# Substitutions in a minibinder against an Enterocloster clostridioformis toprim domain-containing protein

The target is a toprim domain-containing protein from Enterocloster clostridioformis.

Target sequence: MLKFLKRTKNLYPSTMPLYICEAPIDAISLYELTHENAIYAAMGGLKPNVAFNIIQEFSTCKNGDSRNRRKIVIATDNDEPGNKFVESFPAPHERICSDLKDWNEDLFYLQ

Starting minibinder: ERRRLVAPPPGTTFDESDAYAVIIAARHGTLEVRLWRYSGKSSEPLGVFSRSSDGRELIEAFRVLTKDNASDRERRDAKNAIAEVLDRLARQ

All structures and binding effects described here are computed predictions, and experiments could show something different.

## p.Ile24Asp + p.Arg27Gly

Ile24 and Arg27 lie in the binder's first strand and have no assignable contacts, because the starting design cannot be placed reliably on the target. The mutant scores below the start, which remains the reference, the best design so far. Its placement is also uncertain, so contacts cannot explain the drop.

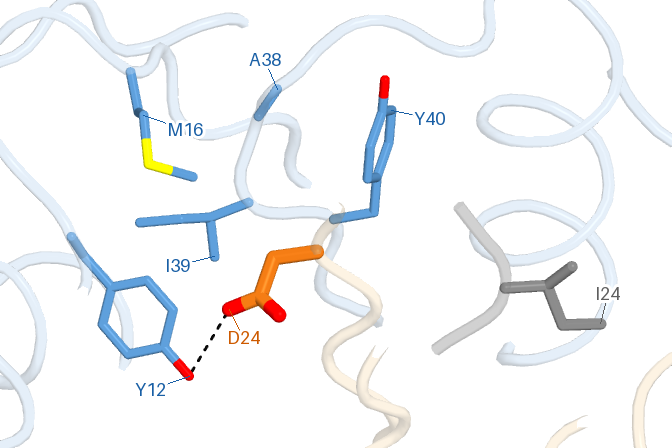
p.Ile24Asp near target Tyr12, Met16 and Tyr40, with the old binder overlaid on the new pose (old side chain gray, new orange, target residues blue). In every panel, a dashed line is a polar contact in that particular model; the text counts only contacts that most of the models share.

## p.Leu65Phe + p.Thr66Ile

Leu65 and Thr66, in the binder's first helix, likewise have no defined partners. The pair is predicted to be advantageous and becomes the reference. The binder now adopts a defined pose, although neither new residue touches the target consistently. Better packing or stability of the helix is one possible cause.

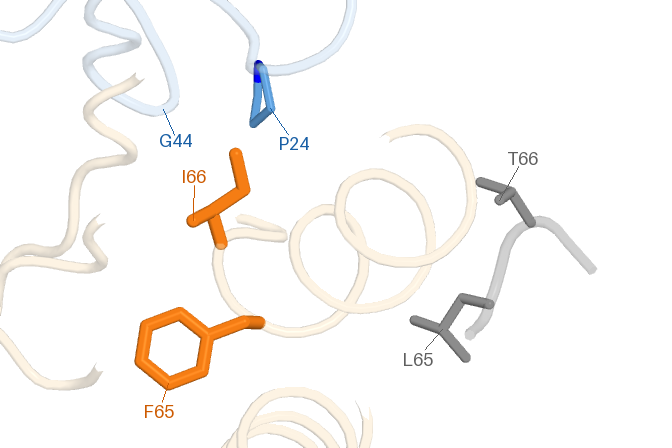
p.Leu65Phe + p.Thr66Ile near target Pro24 and Gly44, with the old binder overlaid on the new pose.

## p.Ala26Gln + p.Asp87Glu

Ala26, in the binder's first strand, rests against target Tyr31 and Tyr40 and pairs its backbone with target Ala38. Asp87, in its second helix, has no regular partner. This mutant scores far below the reference and loses its reliable pose. Glutamine may be too large for the space beside the tyrosines.

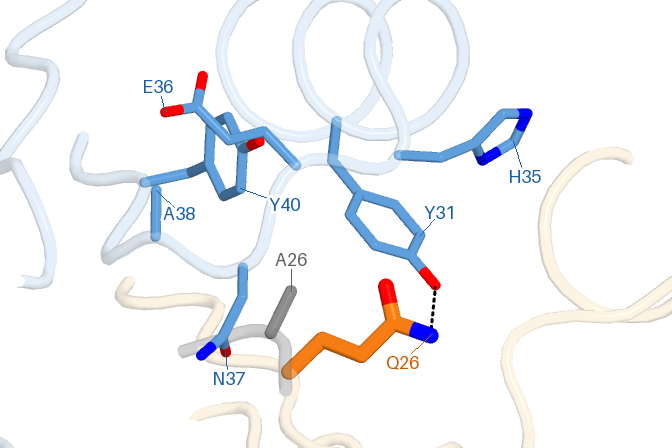
p.Ala26Gln with target Tyr31, Ala38 and Tyr40.

## p.Ile24Leu + p.Ile66Val

Binder Ile24 touches target Ile28 and shares a backbone hydrogen bond with target Tyr40, while binder Ile66 has no stable contact. The substitutions are predicted to be severely damaging, and no dependable pose remains. Isoleucine's β-branched side chain favors strands, so leucine may support the pairing less well, but its effect cannot be separated from valine's.

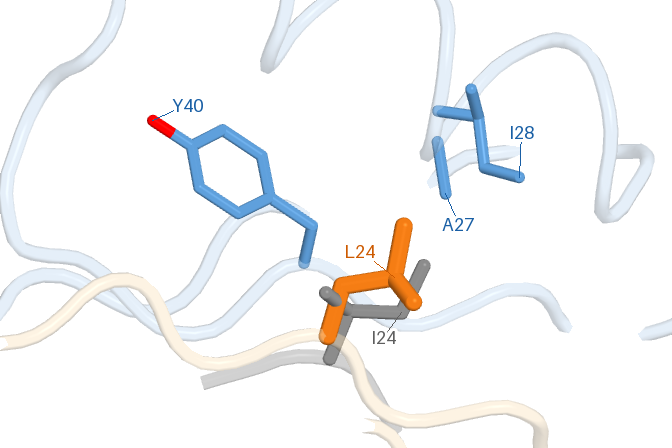
p.Ile24Leu with target Ala27, Ile28 and Tyr40.

## p.Gly40Glu + p.Pro45Ser

Neither Gly40, in a binder loop, nor Pro45, in its third strand, holds a contact with the target. The mutant scores far above the reference and replaces it.

The new residues also lack lasting contacts, but the pose moves. Binder Ile24 gains target Ala27, and binder Trp36 trades packing against target Glu57 for Val50 and Asn53. Binder Val22 and Tyr38 leave target Pro24 and Val50, respectively. Removing a flexible glycine and a strand-disrupting proline may help indirectly by ordering the binder's sheet.

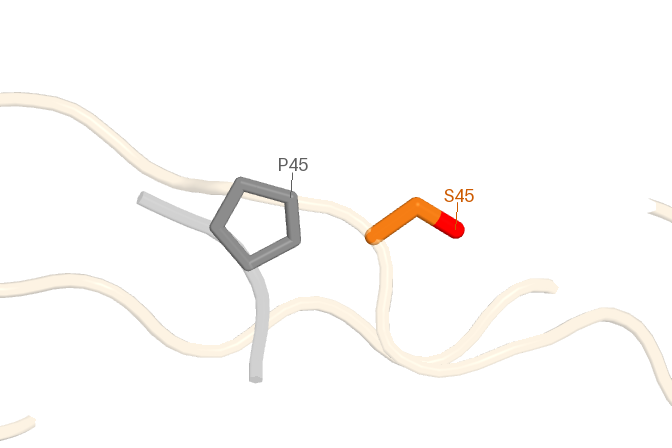
p.Pro45Ser, with the old binder overlaid on the new pose and no target residue close enough to draw.

## p.Glu32Pro + p.Ser43Asn

Binder Glu32, in the second strand, hydrogen-bonds to target Tyr12. Binder Ser43, in the third, bonds to target Glu57 through both backbone and side chain. Replacing them is predicted to be highly damaging, leaving the binder without a trustworthy placement. Proline lacks a backbone NH and may disrupt the sheet, while asparagine may not reproduce serine's bonding geometry.

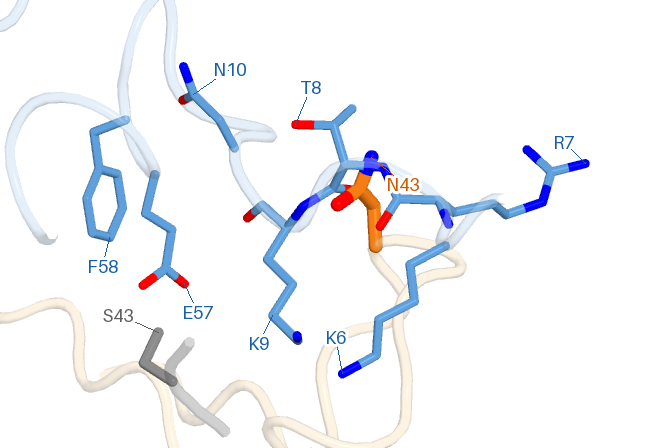
p.Ser43Asn near target Lys6, Glu57 and Phe58, with the mutant overlaid on the earlier pose.

## p.His28Asp + p.Lys41Ser

His28, in a binder loop, hydrogen-bonds to target Asn37, and Lys41, in the binder's third strand, leans on target Asn53. The result scores below the reference. Asp28 preserves the bonds, but the shorter Ser41 loses its contact. In the altered pose, binder Trp36 gives up target Val50 and its bond to target Glu57. Looser contact along that target helix may explain the decline.

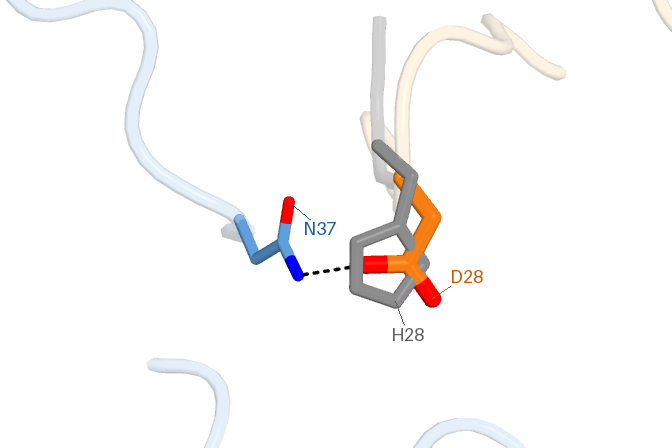
p.His28Asp with target Asn37.

## p.Trp36Arg + p.Ser42Gly

Trp36, in the binder's second strand, covers target Val50, Asn53 and Ile54 and hydrogen-bonds to target Glu57. Binder Ser42 only grazes target Lys6 and Glu57. This pair is predicted to be strongly damaging.

Arg36 forms a salt bridge with Glu57 but abandons the rest of the patch, and Gly42 has no steady partner. The binder shifts, losing its Lys41 contact with target Asn53. A charge pair seems a poor replacement for the indole's broad nonpolar face, though glycine may also loosen the third strand.

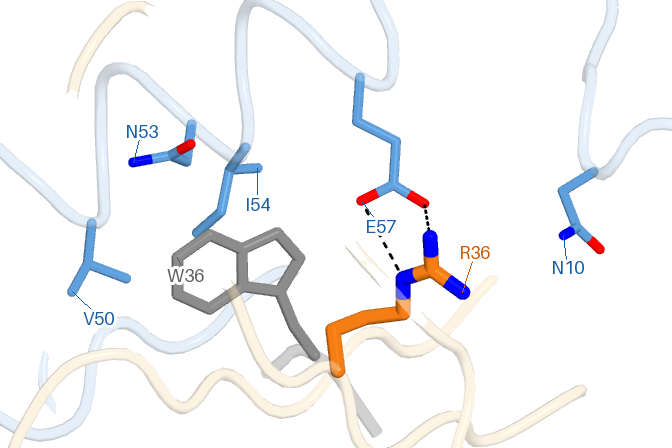
p.Trp36Arg with target Val50, Asn53, Ile54 and Glu57.

## p.Ala26His + p.Arg56Tyr

Binder Ala26 sits against target Tyr31 and Tyr40. Arg56, in the binder's first helix, touches target Ile28, hydrogen-bonds to target Ser29 and forms a salt bridge with target Glu32. The mutant scores below the reference.

The pose changes, and His26 keeps Tyr31 and reaches target His35 and the Glu36 backbone, but loses Tyr40. Tyr56 merely rests against target Glu32. Both the lost charge pairing and the extra bulk at position 26 are plausible costs.

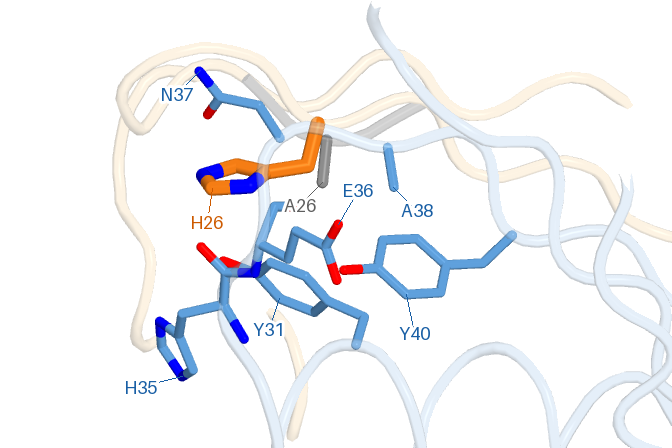
p.Ala26His with target Tyr31, His35, Glu36 and Tyr40.

## p.Ile59Leu + p.Arg63Gln

In the binder's first helix, Ile59 contacts target Pro24 and Ile28, while Arg63 has no persistent partner. The pair is predicted to be strongly advantageous and is carried forward as the reference.

Leu59 keeps the same partners. Gln63 now lies against target Pro24 and Ile25 and hydrogen-bonds to the Ile25 backbone. A shorter, neutral amide probably suits this nonpolar surface and its accessible backbone better than arginine does. Leucine's greater preference for helices may also contribute.

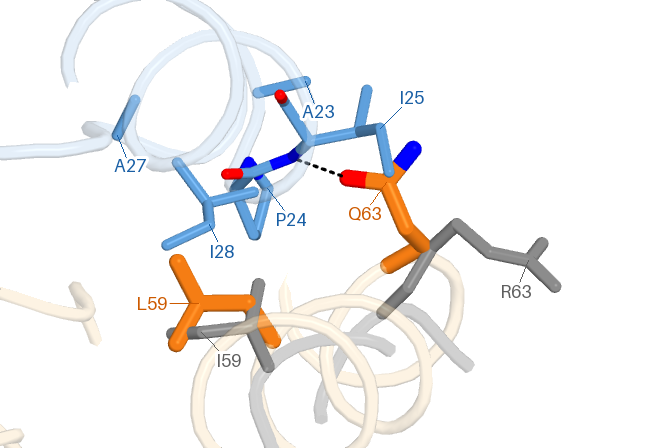
p.Ile59Leu + p.Arg63Gln with target Pro24, Ile25 and Ile28.

## p.Tyr38Asn + p.Glu44Asp

Binder Tyr38, in a loop, brushes target Asn53, and binder Glu44, in the third strand, has no settled contact. Together the substitutions score below the reference. Asn38 still brushes Asn53, Asp44 just reaches target Lys6 and Arg7, and binder Ser52 gains target Glu32. These contacts do not explain the decline.

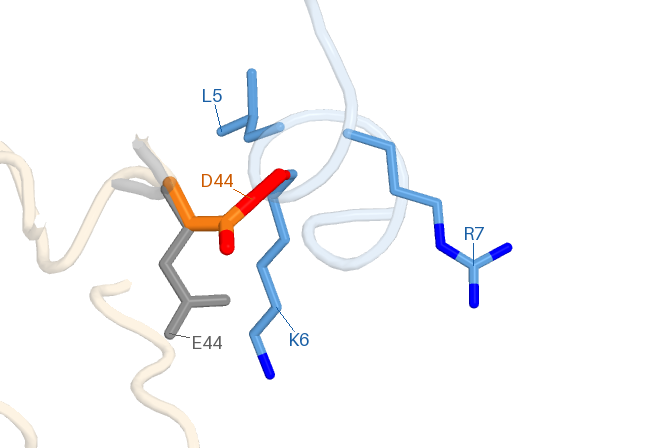
p.Glu44Asp with target Leu5, Lys6 and Arg7.

## p.Ile24Phe + p.Trp36Thr

Binder Ile24 fits against target Ala27, Ile28 and Tyr40, and binder Trp36 spans target Val50, Asn53, Ile54 and Glu57. The mutant scores far below the reference.

Phe24 retains its backbone pairing but exchanges packing against Tyr40 for target Pro24. Thr36 touches only target Phe4, and the displaced binder loses the contact between its Ile23 and target Ile54. Threonine is probably too small to cover the helix, and phenylalanine may crowd its site.

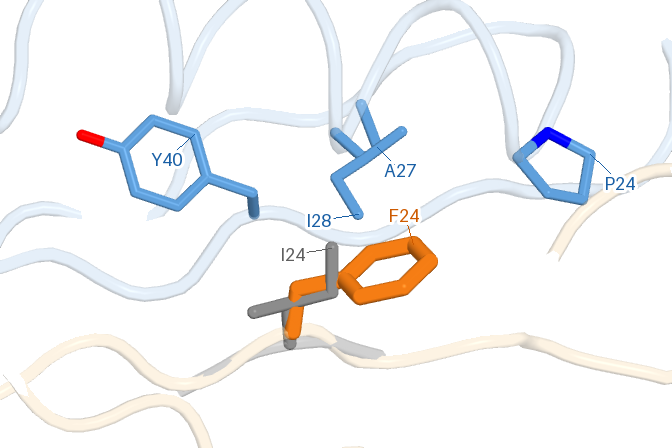
p.Ile24Phe with target Pro24, Ala27, Ile28 and Tyr40.

## p.Glu32Met + p.Leu59Tyr

Binder Glu32 bonds to target Tyr12, and binder Leu59 nestles against target Pro24 and Ile28. The predicted effect is severely damaging, with no credible pose. Methionine is a poor substitute for a carboxylate as a hydrogen-bond acceptor, and tyrosine may not fit between the helices. Either could be responsible.

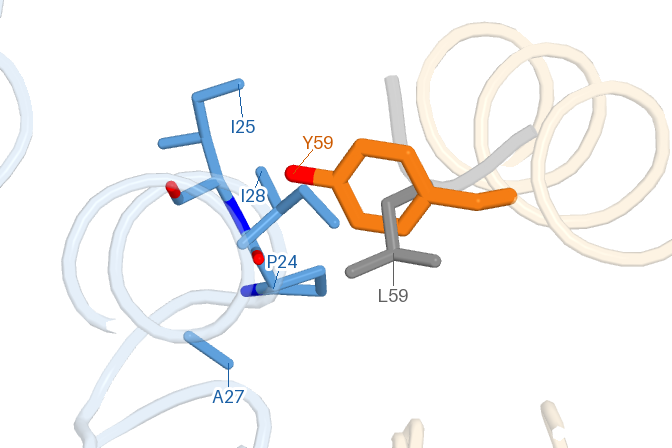
p.Leu59Tyr with target Pro24, Ile25, Ala27 and Ile28.

## p.Ala26Leu + p.Asp68Ala

Binder Ala26 meets target Tyr31 and Tyr40, while Asp68, in a binder loop, forms a salt bridge with target Lys47. This combination scores far below the reference.

Ala68 loses the bridge. Leu26, like histidine before it, contacts target His35 in place of Tyr40, and in the shifted pose binder Ile24 also stops packing against Tyr40. A larger residue at 26 may push the strand out of position, although each such mutant carries a second substitution.

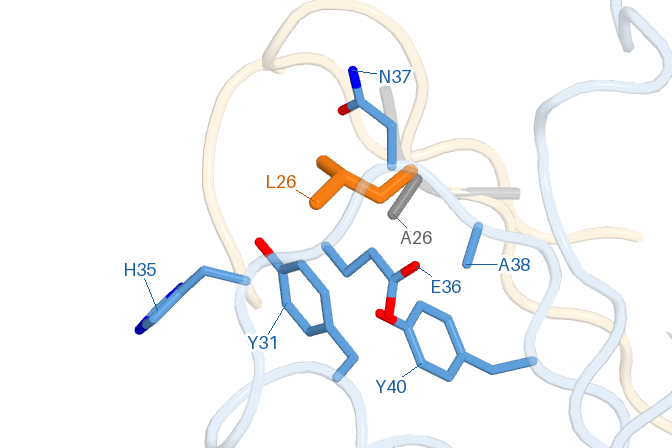
p.Ala26Leu with target Tyr31, His35 and Tyr40.

## p.Arg27Gln + p.Leu31Arg

Binder Arg27 lies along target Pro13 and Met16, and Leu31, in the binder's second strand, touches target Tyr31. Changing both is predicted to be very damaging, and the pose becomes uncertain. Glutamine offers less aliphatic surface than arginine, and Arg31 puts a charge at a hydrophobic contact, so nonpolar packing may suffer at both sites.

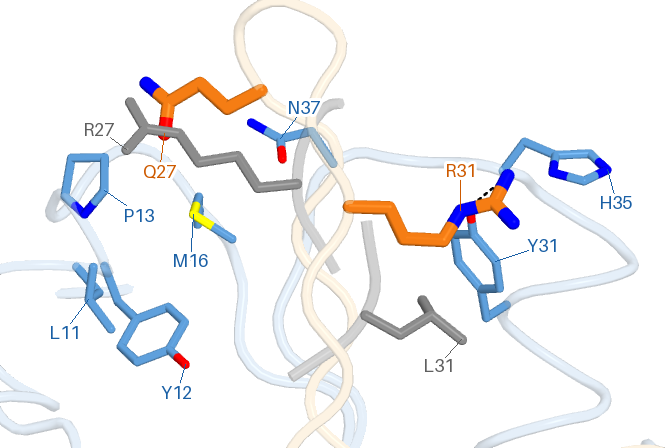
p.Arg27Gln + p.Leu31Arg with target Pro13, Met16 and Tyr31.

## p.Leu59Tyr + p.Ile66Val

Binder Leu59 contacts target Pro24 and Ile28. In the current reference, binder Ile66 touches target Pro24 and Gly44, and its backbone bonds to target Lys47. The mutant scores far below the reference. Neither new residue keeps a stable contact, and binder Arg56 slips off target Ile28. Tyrosine may wedge the helices apart, while valine has less reach than isoleucine.

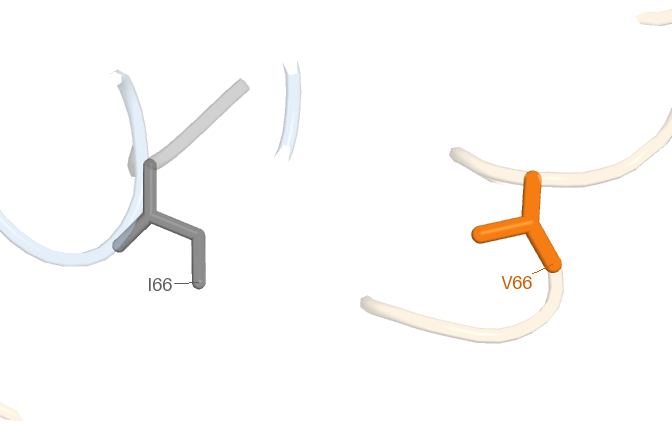
p.Ile66Val, with the old binder overlaid on the new pose and no target residue within drawing range.

## p.Leu31Phe + p.Leu59Asp

Both binder leucines make hydrophobic contacts, Leu31 with target Tyr31 and Leu59 with target Pro24 and Ile28. Their replacement is predicted to be heavily damaging. Phe31 still meets Tyr31, but Asp59 disengages, and as the pose moves binder Arg56 loses target Ile28 and Ser29. The cost of burying a carboxylate against nonpolar residues is the likelier cause.

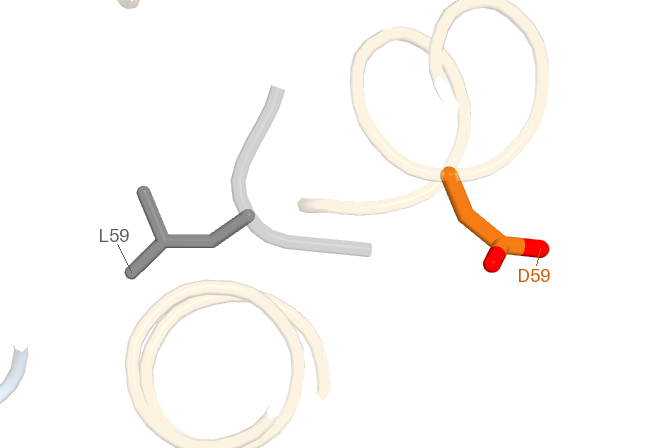
p.Leu59Asp, with the old binder overlaid on the new pose and no target residue near enough to show.

## p.Ala21Phe + p.Ile66Val

Ala21, in the binder's first strand, lightly touches target Ala42, Met43, Val50 and Ile54. Binder Ile66 engages target Pro24, Gly44 and Lys47. The pair scores far below the reference.

Phe21 lies against target Pro24 and Ile28 and pairs with the target Ala42 backbone, while Val66 keeps only Pro24. Binder Ile23 loses target Ala41 and Ile54, suggesting that making room for the ring displaces the strand. Valine's share is unresolved, since it is never tested alone.

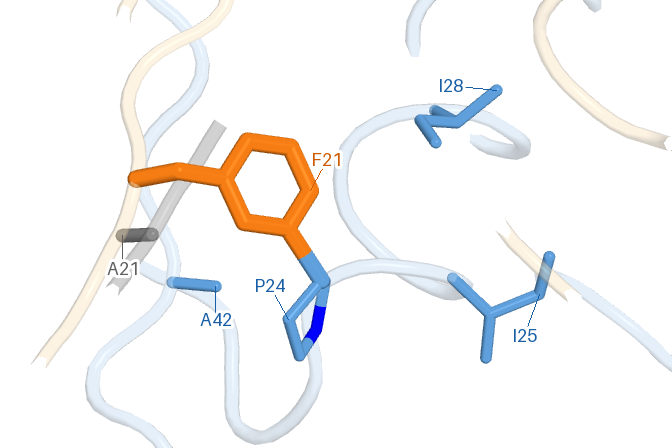
p.Ala21Phe near target Pro24, Ile28 and Ala42, with the old binder overlaid on the new pose.

## p.Gly40Glu + p.Pro45Ser + p.Ile59Leu + p.Arg63Gln + p.Leu65Phe + p.Thr66Ile

The best design overall carries these six substitutions, scores far above the start and has a confidently predicted interface.

Final sequence: ERRRLVAPPPGTTFDESDAYAVIIAARHGTLEVRLWRYSEKSSESLGVFSRSSDGRELLEAFQVFIKDNASDRERRDAKNAIAEVLDRLARQ

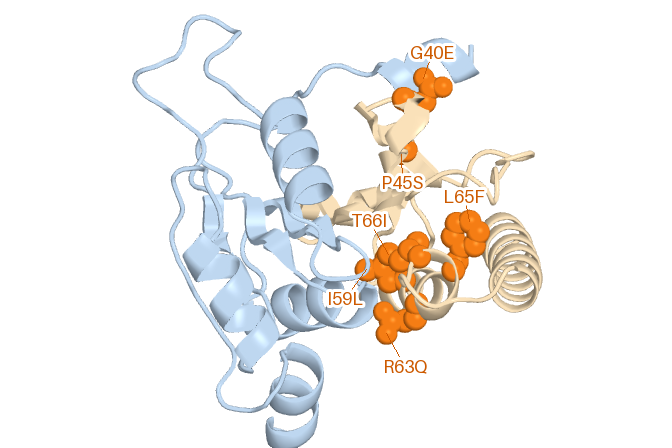
The final complex, with the target pale blue, the binder pale orange and side chains that differ from the start as orange spheres.

## What the predictions favor

The predictions favor a binder strand whose backbone pairs with the target's, joining binder Val22, Ile24 and Ala26 to target Ala42, Tyr40 and Ala38. On that strand, the preferred pattern is isoleucine at 23 and 24, small residues at 21 and 26, and a long side chain at 27. The rest of the binder's sheet supplies a hydrophobic residue at 31, a large aromatic at 36 over target Val50 and Ile54, and hydrogen bonds from positions 32 and 43 to target Tyr12 and Glu57.

On the binder's first helix, the favored residues are aliphatic at 59 and 66 and a neutral amide at 63, all gathered around target Pro24. Binder Arg56 and Asp68 flank them, pairing with target Glu32 and Lys47.

The predictions argue against bulk at binder positions 21 and 26, tyrosine or aspartate at 59, loss of the tryptophan at 36, and proline or added glycine in the sheet. Because all substitutions come in pairs, each single-position preference remains an inference.